Design review of a minibinder against a Biomphalaria Roadblock/LAMTOR2 domain protein

A phenylalanine on an exposed β-strand marks this site on the target, a Roadblock/LAMTOR2 domain-containing protein from Biomphalaria, possibly represented here by a single domain. All structures and binding outcomes below are computed, and none is measured.

Target sequence: MYALFLGQDSSMSLRMEIKQLEINHLFSFQTDAEEIMKRIVDHKGVTQLMVINKNGHPLNMTLEMNEASESQVKHIHEFAIAARRVVRDMDPTDNLVFLRTSSDNFEILISPDEEFTVVVVQEKMEKTTK

Starting binder, 73 residues: MISEEEKEEDKRLLKALETVEEFYSGPPHPVFSFVIKINGEFFEVEIYGKNNTKNKKLKSKFKEVLEKLLLDS

Predicted complex (target, then binder):
Amino acid sequence: MYALFLGQDSSMSLRMEIKQLEINHLFSFQTDAEEIMKRIVDHKGVTQLMVINKNGHPLNMTLEMNEASESQVKHIHEFAIAARRVVRDMDPTDNLVFLRTSSDNFEILISPDEEFTVVVVQEKMEKTTK
Amino acid sequence: MISEEEKEEDKRLLKALETVEEFYSGPPHPVFSFVIKINGEFFEVEIYGKNNTKNKKLKSKFKEVLEKLLLDS
């Protein structure tokens, strides 16, 4: 019940913290990202935060990796890539900044970038006021 | 020692995370939005870009991609 990143702890996560202490510049950037991620997951209804690299591999997730989550990550990444390409193909001076897809029960927030895709899955708590 | 590539990647990650956080504080006006129906379920799609892009072709293409992603089984 201690509110640390232990639920997302892995040997990779611990090694990154040690590396940051040895390299002040990297430590600063990693700490800032962790603070933002904590604030995001604290929003009401957030069930998933994913950071996916350009190759489609998740760097950070709040859910256990299993067959369903691997398929979900792959499809979300493909969607983000395709969406960005569609926007750029139709107008080269445009760029996809953010994508929000919602239904009655949940929504998916996607912040695409050339190197990373940040994805938030959030449940809706108000089913009747839509 | 961190490389220039790692420093640039860290900055891009922070920017992407900050963009998500900005939407919680008060999202800007969506550039374009539409509703699509996939297997009986309605999905509202909001696209935030830098320009006012013509939306009719965007809607049909996003429908194709979203159908593949969310309802592929």

That phenylalanine is the target's Phe98. The binder's second strand pairs with the strand carrying it, while helix 1 lies across the target's sheet and helix 2 meets the target helix bearing Phe79 and Val86. Each variant mutates the incumbent, the best binder so far. Mutated residues are always the binder's, and the residues they contact are the target's.

Variant 1. Helix 1 changes from arginine 12 to valine, glutamate 18 to valine and tyrosine 24 to glutamate. Arg12 touches Asp113 and Glu115, Glu18 touches Ile36, and Tyr24 lies against His43 and Leu109 while hydrogen bonding to Gln122. With these mutations introduced, predicted affinity falls sharply. The model cannot place the binder reliably. Putting a charge into the tyrosine's partly nonpolar pocket may contribute, but no mutation is isolated.

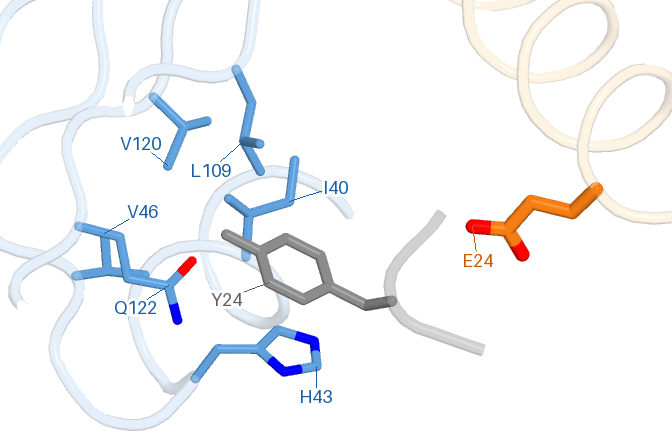
Tyrosine 24 to glutamate, laid onto the earlier pose near target His43, Leu109 and Gln122, with the old side chain gray, the new one orange and target residues blue. Here and below, any dashes link polar atoms that lie close in one sampled model; the text counts only contacts that most of the models share.

Variant 2. The mutation is glycine 49 to leucine, in strand 2, where the glycine only grazes Asp94, Asn95 and Val97. According to the structural model, it increases binding. Leu49 reaches Val87 and Leu96, probably filling a hydrophobic space that glycine leaves empty. This variant becomes the incumbent.

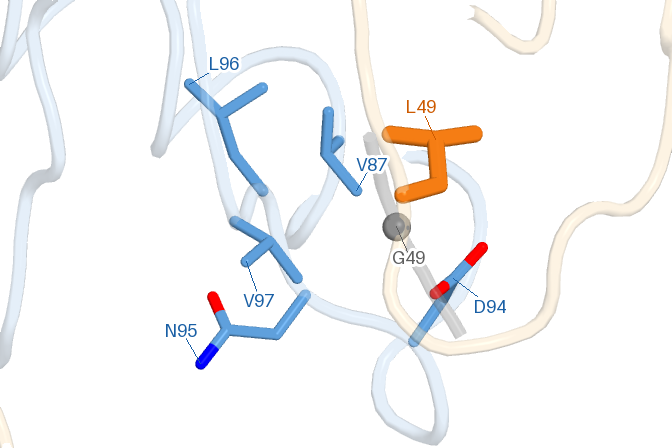
Glycine 49 to leucine, with target Val87, Asp94 and Leu96.

Variant 3. Helix 2 changes from leucine 66 to phenylalanine, replacing a side chain that rests on Phe79. Compared with the incumbent, this is predicted to roughly preserve affinity. The ring meets Ala83 and Leu99 instead, apparently trading one nonpolar contact surface for another. Leu66 stays.

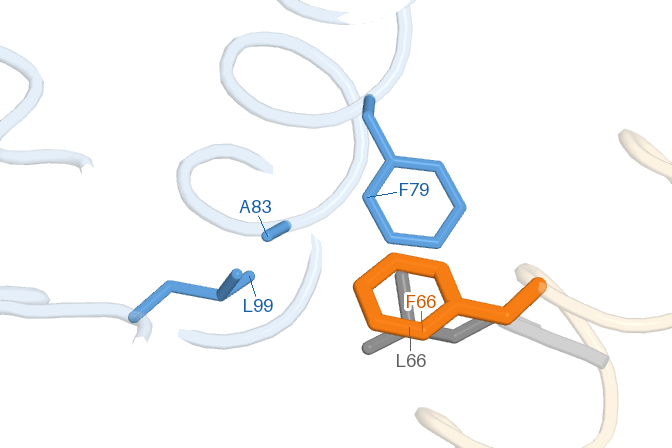
Leucine 66 to phenylalanine, with target Phe79, Ala83 and Leu99.

Variant 4. The binder is altered by glutamate 4 to phenylalanine, alanine 16 to asparagine and phenylalanine 62 to tyrosine. Glu4, in a loop, has no lasting contact; Ala16, in helix 1, skims Val118; Phe62, in helix 2, covers Ala83, Val86 and Val87. The modelled grip tightens. Phe4 remains free, while Asn16 hydrogen bonds to the Ser111 side chain and the backbone of Ser111 and Phe116. Tyr62 keeps the ring's contacts and bonds to the Ala83 backbone, and binder Arg12 gains salt bridges to Asp113 and Glu114. Satisfying polar groups beside nonpolar packing plausibly helps, though the credit cannot be divided. All three mutations enter the incumbent.

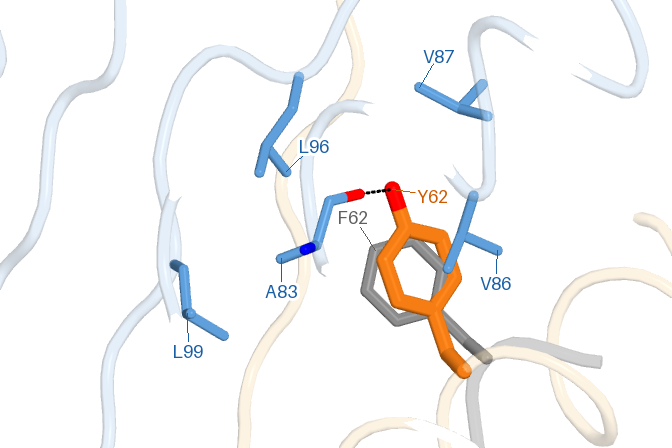
Phenylalanine 62 to tyrosine, with target Ala83, Val86 and Val87.

Variant 5. Strand 2 takes glutamate 44 to isoleucine, at a position paired backbone to backbone with Ser102. With isoleucine introduced, predicted affinity holds about steady. The pairing persists, presumably because it needs no particular side chain. Glu44 is retained.

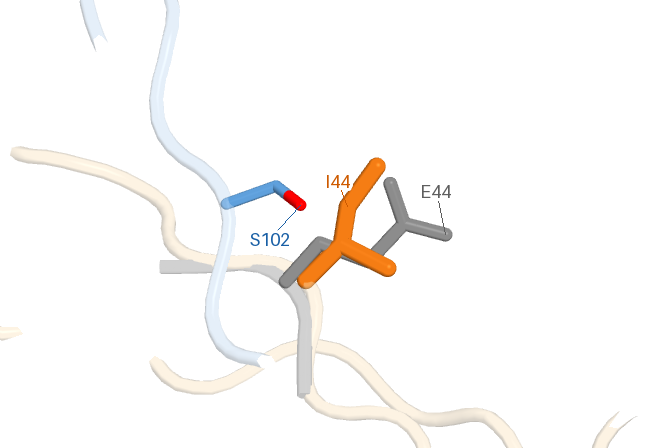
Glutamate 44 to isoleucine, with target Ser102.

Variant 6. The mutation is threonine 19 to isoleucine, in helix 1, where the threonine leans on Phe98. According to the structural model, it greatly decreases binding. The binder shifts, Ile19 finds no stable partner, and helix 1 loses contacts with target Phe29 and Asp113. The position may need a small or polar side chain, although the contacts do not establish why. The incumbent stands.

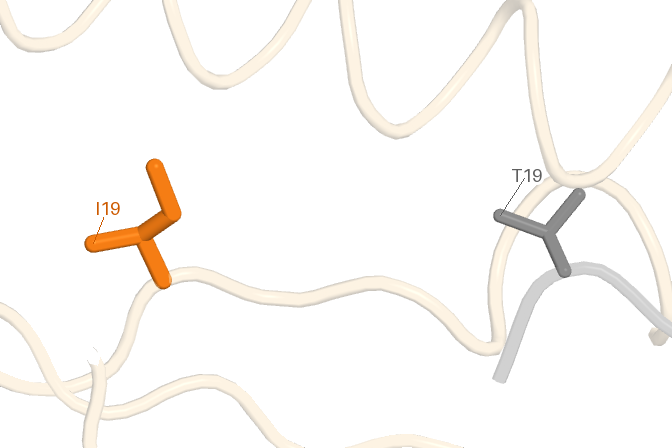
Threonine 19 to isoleucine, with the old binder laid onto the new pose and no target residue near enough to draw.

Variant 7. Strand 2 changes from leucine 49 to methionine, replacing the side chain that meets Val87 and Leu96. Compared with the incumbent, this is predicted to reduce affinity. Met49 keeps Val87 but exchanges Leu96 for Asp94, and binder Leu58 loses Val87. Branched leucine likely fits this hollow better than the longer, flexible methionine, and it stays.

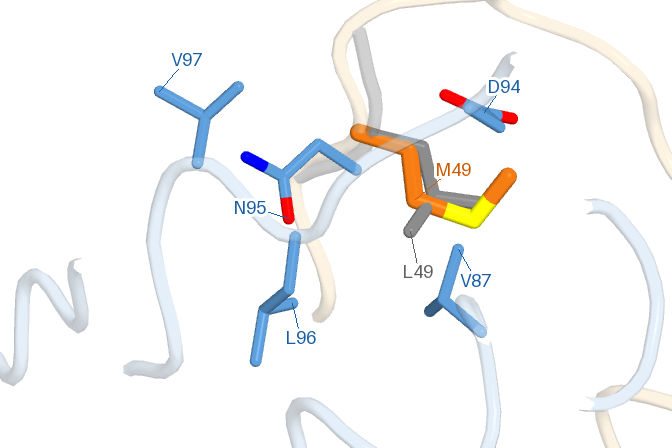
Leucine 49 to methionine, with target Val87, Asp94 and Leu96.

Variant 8. The binder is altered by valine 20 to glutamate, tyrosine 24 to threonine and tyrosine 62 to leucine. In helix 1, Val20 contacts Ile40 and Val118, and Tyr24 contacts His43, Leu109 and Val120; in helix 2, Tyr62 bonds to Ala83 and covers Val86 and Val87. The modelled grip loosens greatly. The pose moves, Glu20 and Thr24 largely leave the target, and Leu62 keeps only Ala83 and Val86. A charge facing nonpolar residues and the removal of both rings are all plausible causes. None is carried forward.

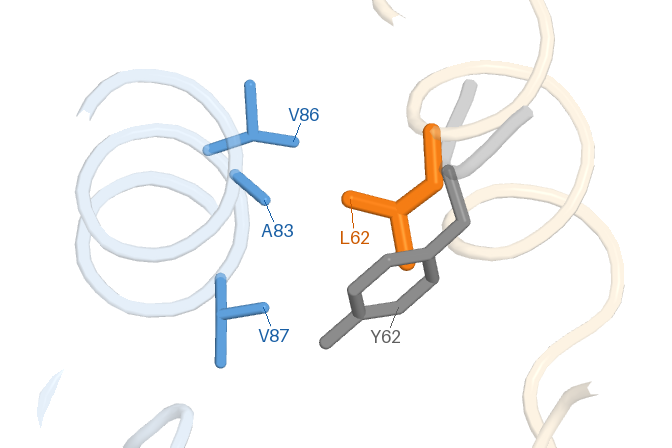
Tyrosine 62 to leucine, with the old binder laid onto the new pose, near target Ala83, Val86 and Val87.

Variant 9. The mutations are phenylalanine 23 to glutamine, proline 28 to lysine and phenylalanine 43 to tyrosine. Phe23, in helix 1, spans Phe98, Arg100 and Leu109; loop residue Pro28 brushes Phe98; Phe43, in strand 2, touches Ser103. With these introduced, predicted affinity barely moves. Gln23 keeps only Phe98, Lys28 has no steady partner, and Tyr43 still meets Ser103. Binder Tyr24 regains its bond to Gln122, which may offset the losses. The incumbent is unchanged.

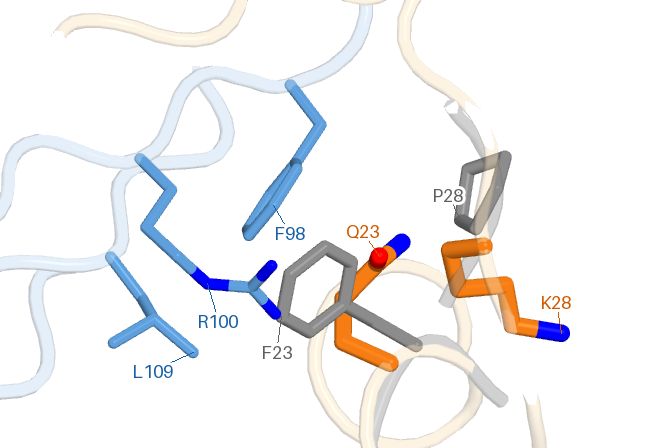
Phenylalanine 23 to glutamine and proline 28 to lysine, with target Phe98, Arg100 and Leu109.

Variant 10. This combines leucine 13 to phenylalanine, glutamate 41 to aspartate and leucine 58 to phenylalanine. Leu13, in helix 1, meets Val51 and Phe116; Glu41, in strand 2, grazes Ser103; Leu58, in helix 2, meets Val86, Val87 and Met90. According to the structural model, the combination decreases binding. Phe13 adds Phe29 and Val118, Asp41 makes no steady contact, and Phe58 retains only Met90. Binder Asn16 loses its bonds to the target backbone, so the larger ring nearby may disturb helix 1, though this is not isolated. The set is dropped.

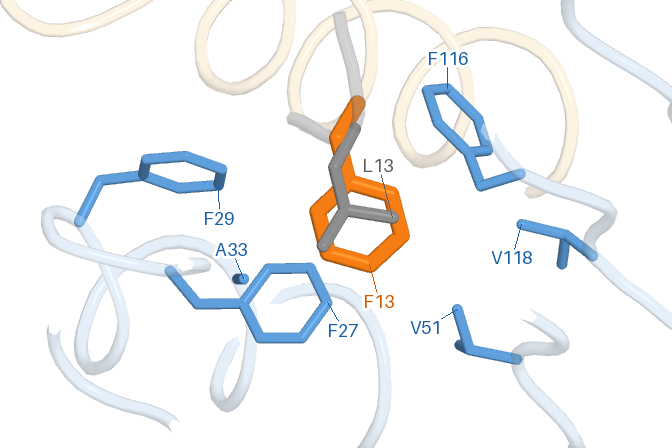
Leucine 13 to phenylalanine, with target Phe29, Val51, Phe116 and Val118.

Variant 11. The mutation is phenylalanine 4 to histidine, at a loop position with no regular target contact. Compared with the incumbent, it is predicted to leave affinity about the same. His4 is equally detached, suggesting that Phe4 contributes little, though it stays.

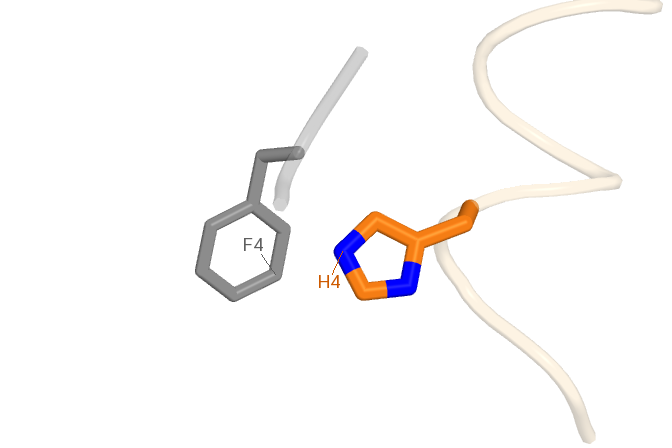
Phenylalanine 4 to histidine, with the old binder laid onto the new pose and no target residue within drawing range.

Variant 12. The binder is altered by phenylalanine 43 to tyrosine alone, where strand 2 touches Ser103. The modelled grip stays much as it was. Tyr43 only skims Ser102, and its hydroxyl seems to find no useful partner. Phe43 remains.

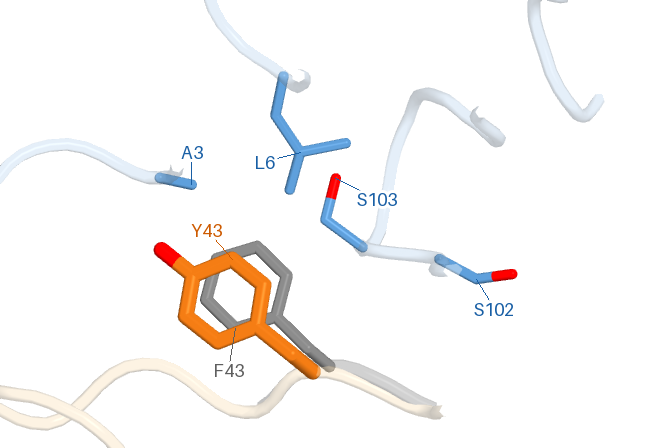
Phenylalanine 43 to tyrosine, with target Ser102 and Ser103.

Variant 13. Helix 1 takes glutamate 9 to arginine, threonine 19 to valine and tyrosine 24 to tryptophan. Glu9 touches Phe116 near the like-charged Glu115, Thr19 meets Phe98, and Tyr24 meets His43, Leu109 and Val120. With these introduced, predicted affinity falls. Arg9 keeps Phe116 without the charge repulsion, Val19 keeps Phe98, and Trp24 trades Val120 for Ile40, Val46 and a bond to Gln122. Elsewhere, contacts with target Val51, Val86 and Met90 slip. The local contacts do not explain the decline, although valine, like isoleucine earlier, removes the Thr19 hydroxyl. The incumbent stands.

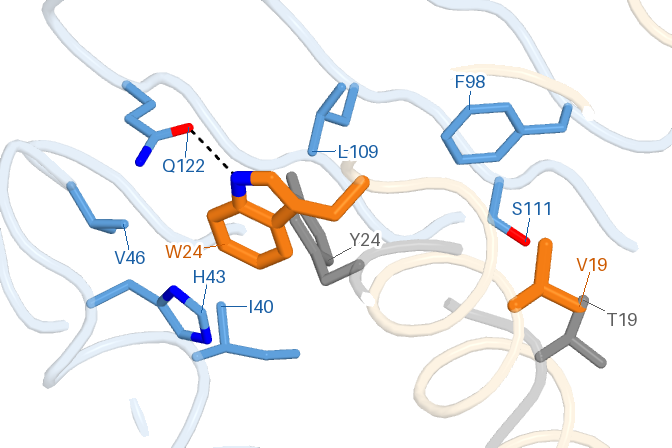
Tyrosine 24 to tryptophan and threonine 19 to valine, with target His43, Phe98, Leu109 and Gln122.

Variant 14. The mutation is phenylalanine 4 to asparagine, again in the loop that sits clear of the target. According to the structural model, binding is essentially unaffected. Asn4 also lacks a lasting contact, which points to positions 16 and 62 as the likelier sources of variant 4's gain. Phe4 is kept.

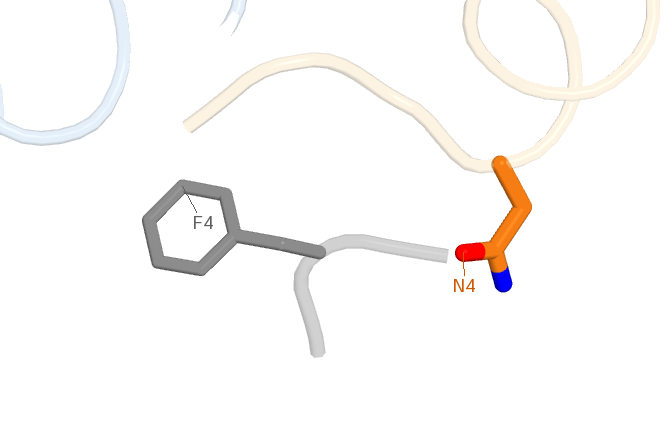
Phenylalanine 4 to asparagine, with the old binder laid onto the new pose and no target residue close enough to show.

Variant 15. Helix 1 changes from aspartate 10 to serine, leucine 14 to lysine and glutamate 18 to lysine. Asp10 touches Phe29, Leu14 covers Asp32, Ala33 and Ile36, and Glu18 touches Ile36. Compared with the incumbent, the set is predicted to reduce affinity. Ser10 merely brushes Phe29, Lys18 keeps Ile36, and Lys14 forms a salt bridge to Asp32 but gives up Ala33 and Ile36. That ion pair may not repay the lost nonpolar packing, though the mutations act together. None is kept.

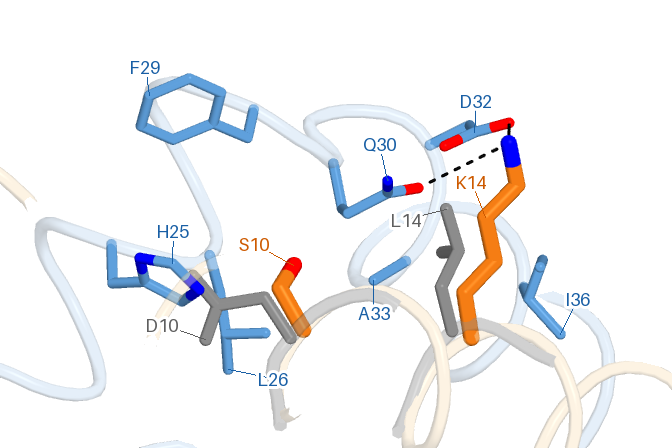
Leucine 14 to lysine and aspartate 10 to serine, with target Phe29, Asp32, Ala33 and Ile36.

Variant 16. The binder is altered by leucine 70 to isoleucine, where helix 2 rests on Phe79. The modelled grip loosens. Ile70 still meets Phe79, while the distant binder Asn16 loses its bond to the Ser111 side chain. Isoleucine's β-branch suits helices less well, but the local contact offers no explanation. Leu70 stays.

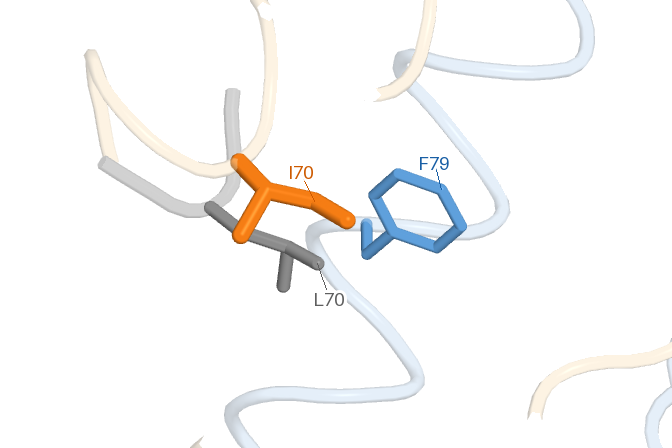
Leucine 70 to isoleucine, with the old binder laid onto the new pose, beside target Phe79.

Variant 17. The mutations are arginine 12 to lysine and glutamate 18 to leucine in helix 1, and leucine 58 to isoleucine in helix 2. Arg12 forms salt bridges with Asp113 and Glu114, Glu18 touches Ile36, and Leu58 meets Val86, Val87 and Met90. With these introduced, predicted affinity is about level. Lys12 only grazes the acidic residues, Leu18 keeps Ile36, and Ile58 retains just Met90. The lost contacts may be dispensable, or offset by a more hydrophobic position 18. The incumbent remains.

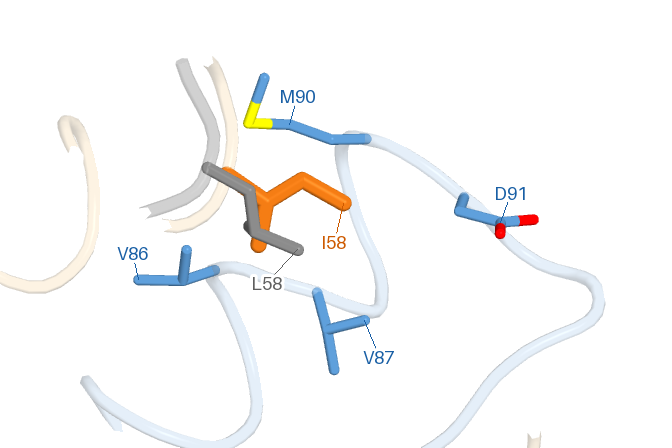
Leucine 58 to isoleucine, with target Val86, Val87 and Met90.

Variant 18. Strand 2 takes valine 45 to leucine, where the valine lightly contacts Leu99, Arg100 and Thr101. According to the structural model, binding is little changed. Leu45 touches the same residues just as lightly, so its extra bulk apparently buys nothing. Val45 stays.

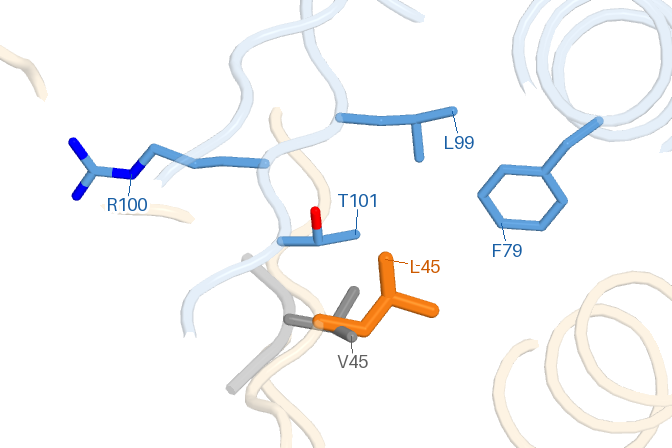
Valine 45 to leucine, with target Leu99, Arg100 and Thr101.

The best design is variant 4, which carries glutamate 4 to phenylalanine, alanine 16 to asparagine, glycine 49 to leucine and phenylalanine 62 to tyrosine. It is predicted to bind far better than the starting binder, with a confidently modelled interface.

Final binder: MISFEEKEEDKRLLKNLETVEEFYSGPPHPVFSFVIKINGEFFEVEIYLKNNTKNKKLKSKYKEVLEKLLLDS

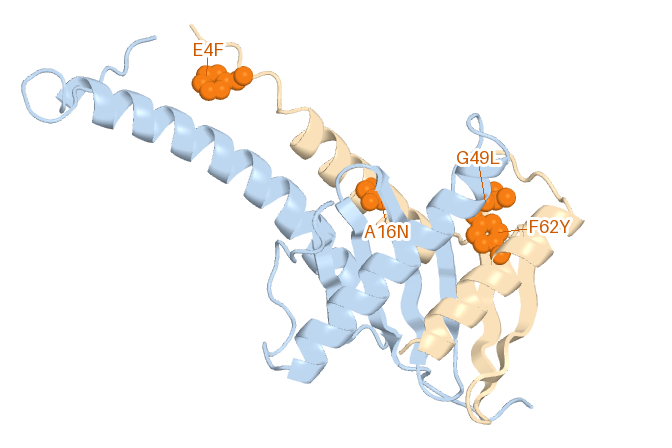
The whole final complex, with the target pale blue, the binder pale orange and side chains that differ from the start as orange spheres.

The predictions favor a binder that pairs a strand with the target's Val97 to Ser102, using binder positions 44, 46 and 48, and flanks it with hydrophobic helix faces. Binder Leu13, Leu14, Leu17 and Val20 cover the target's Ala33, Ile36, Ile40, Val51 and Val118, while binder Leu58, Leu66, Leu69 and Leu70 line the target helix from Phe79 to Met90. The clearest single preference is leucine at binder position 49, against target Val87 and Leu96. Binder Asn16 and Tyr62, favored together, add hydrogen bonds to the target backbone. Threonine is preferred at binder position 19, beside target Phe98, and leucine at 70. Tyrosine is worth keeping at 24, although its replacements appear only in combinations.

The predictions disfavor isoleucine at binder positions 19 and 70 and methionine at 49. Less certainly, they argue against charges at 14, 20 and 24 and a larger ring at 13. Binder positions 4, 43, 44, 45 and 66 tolerate the substitutions tried, without a predicted gain.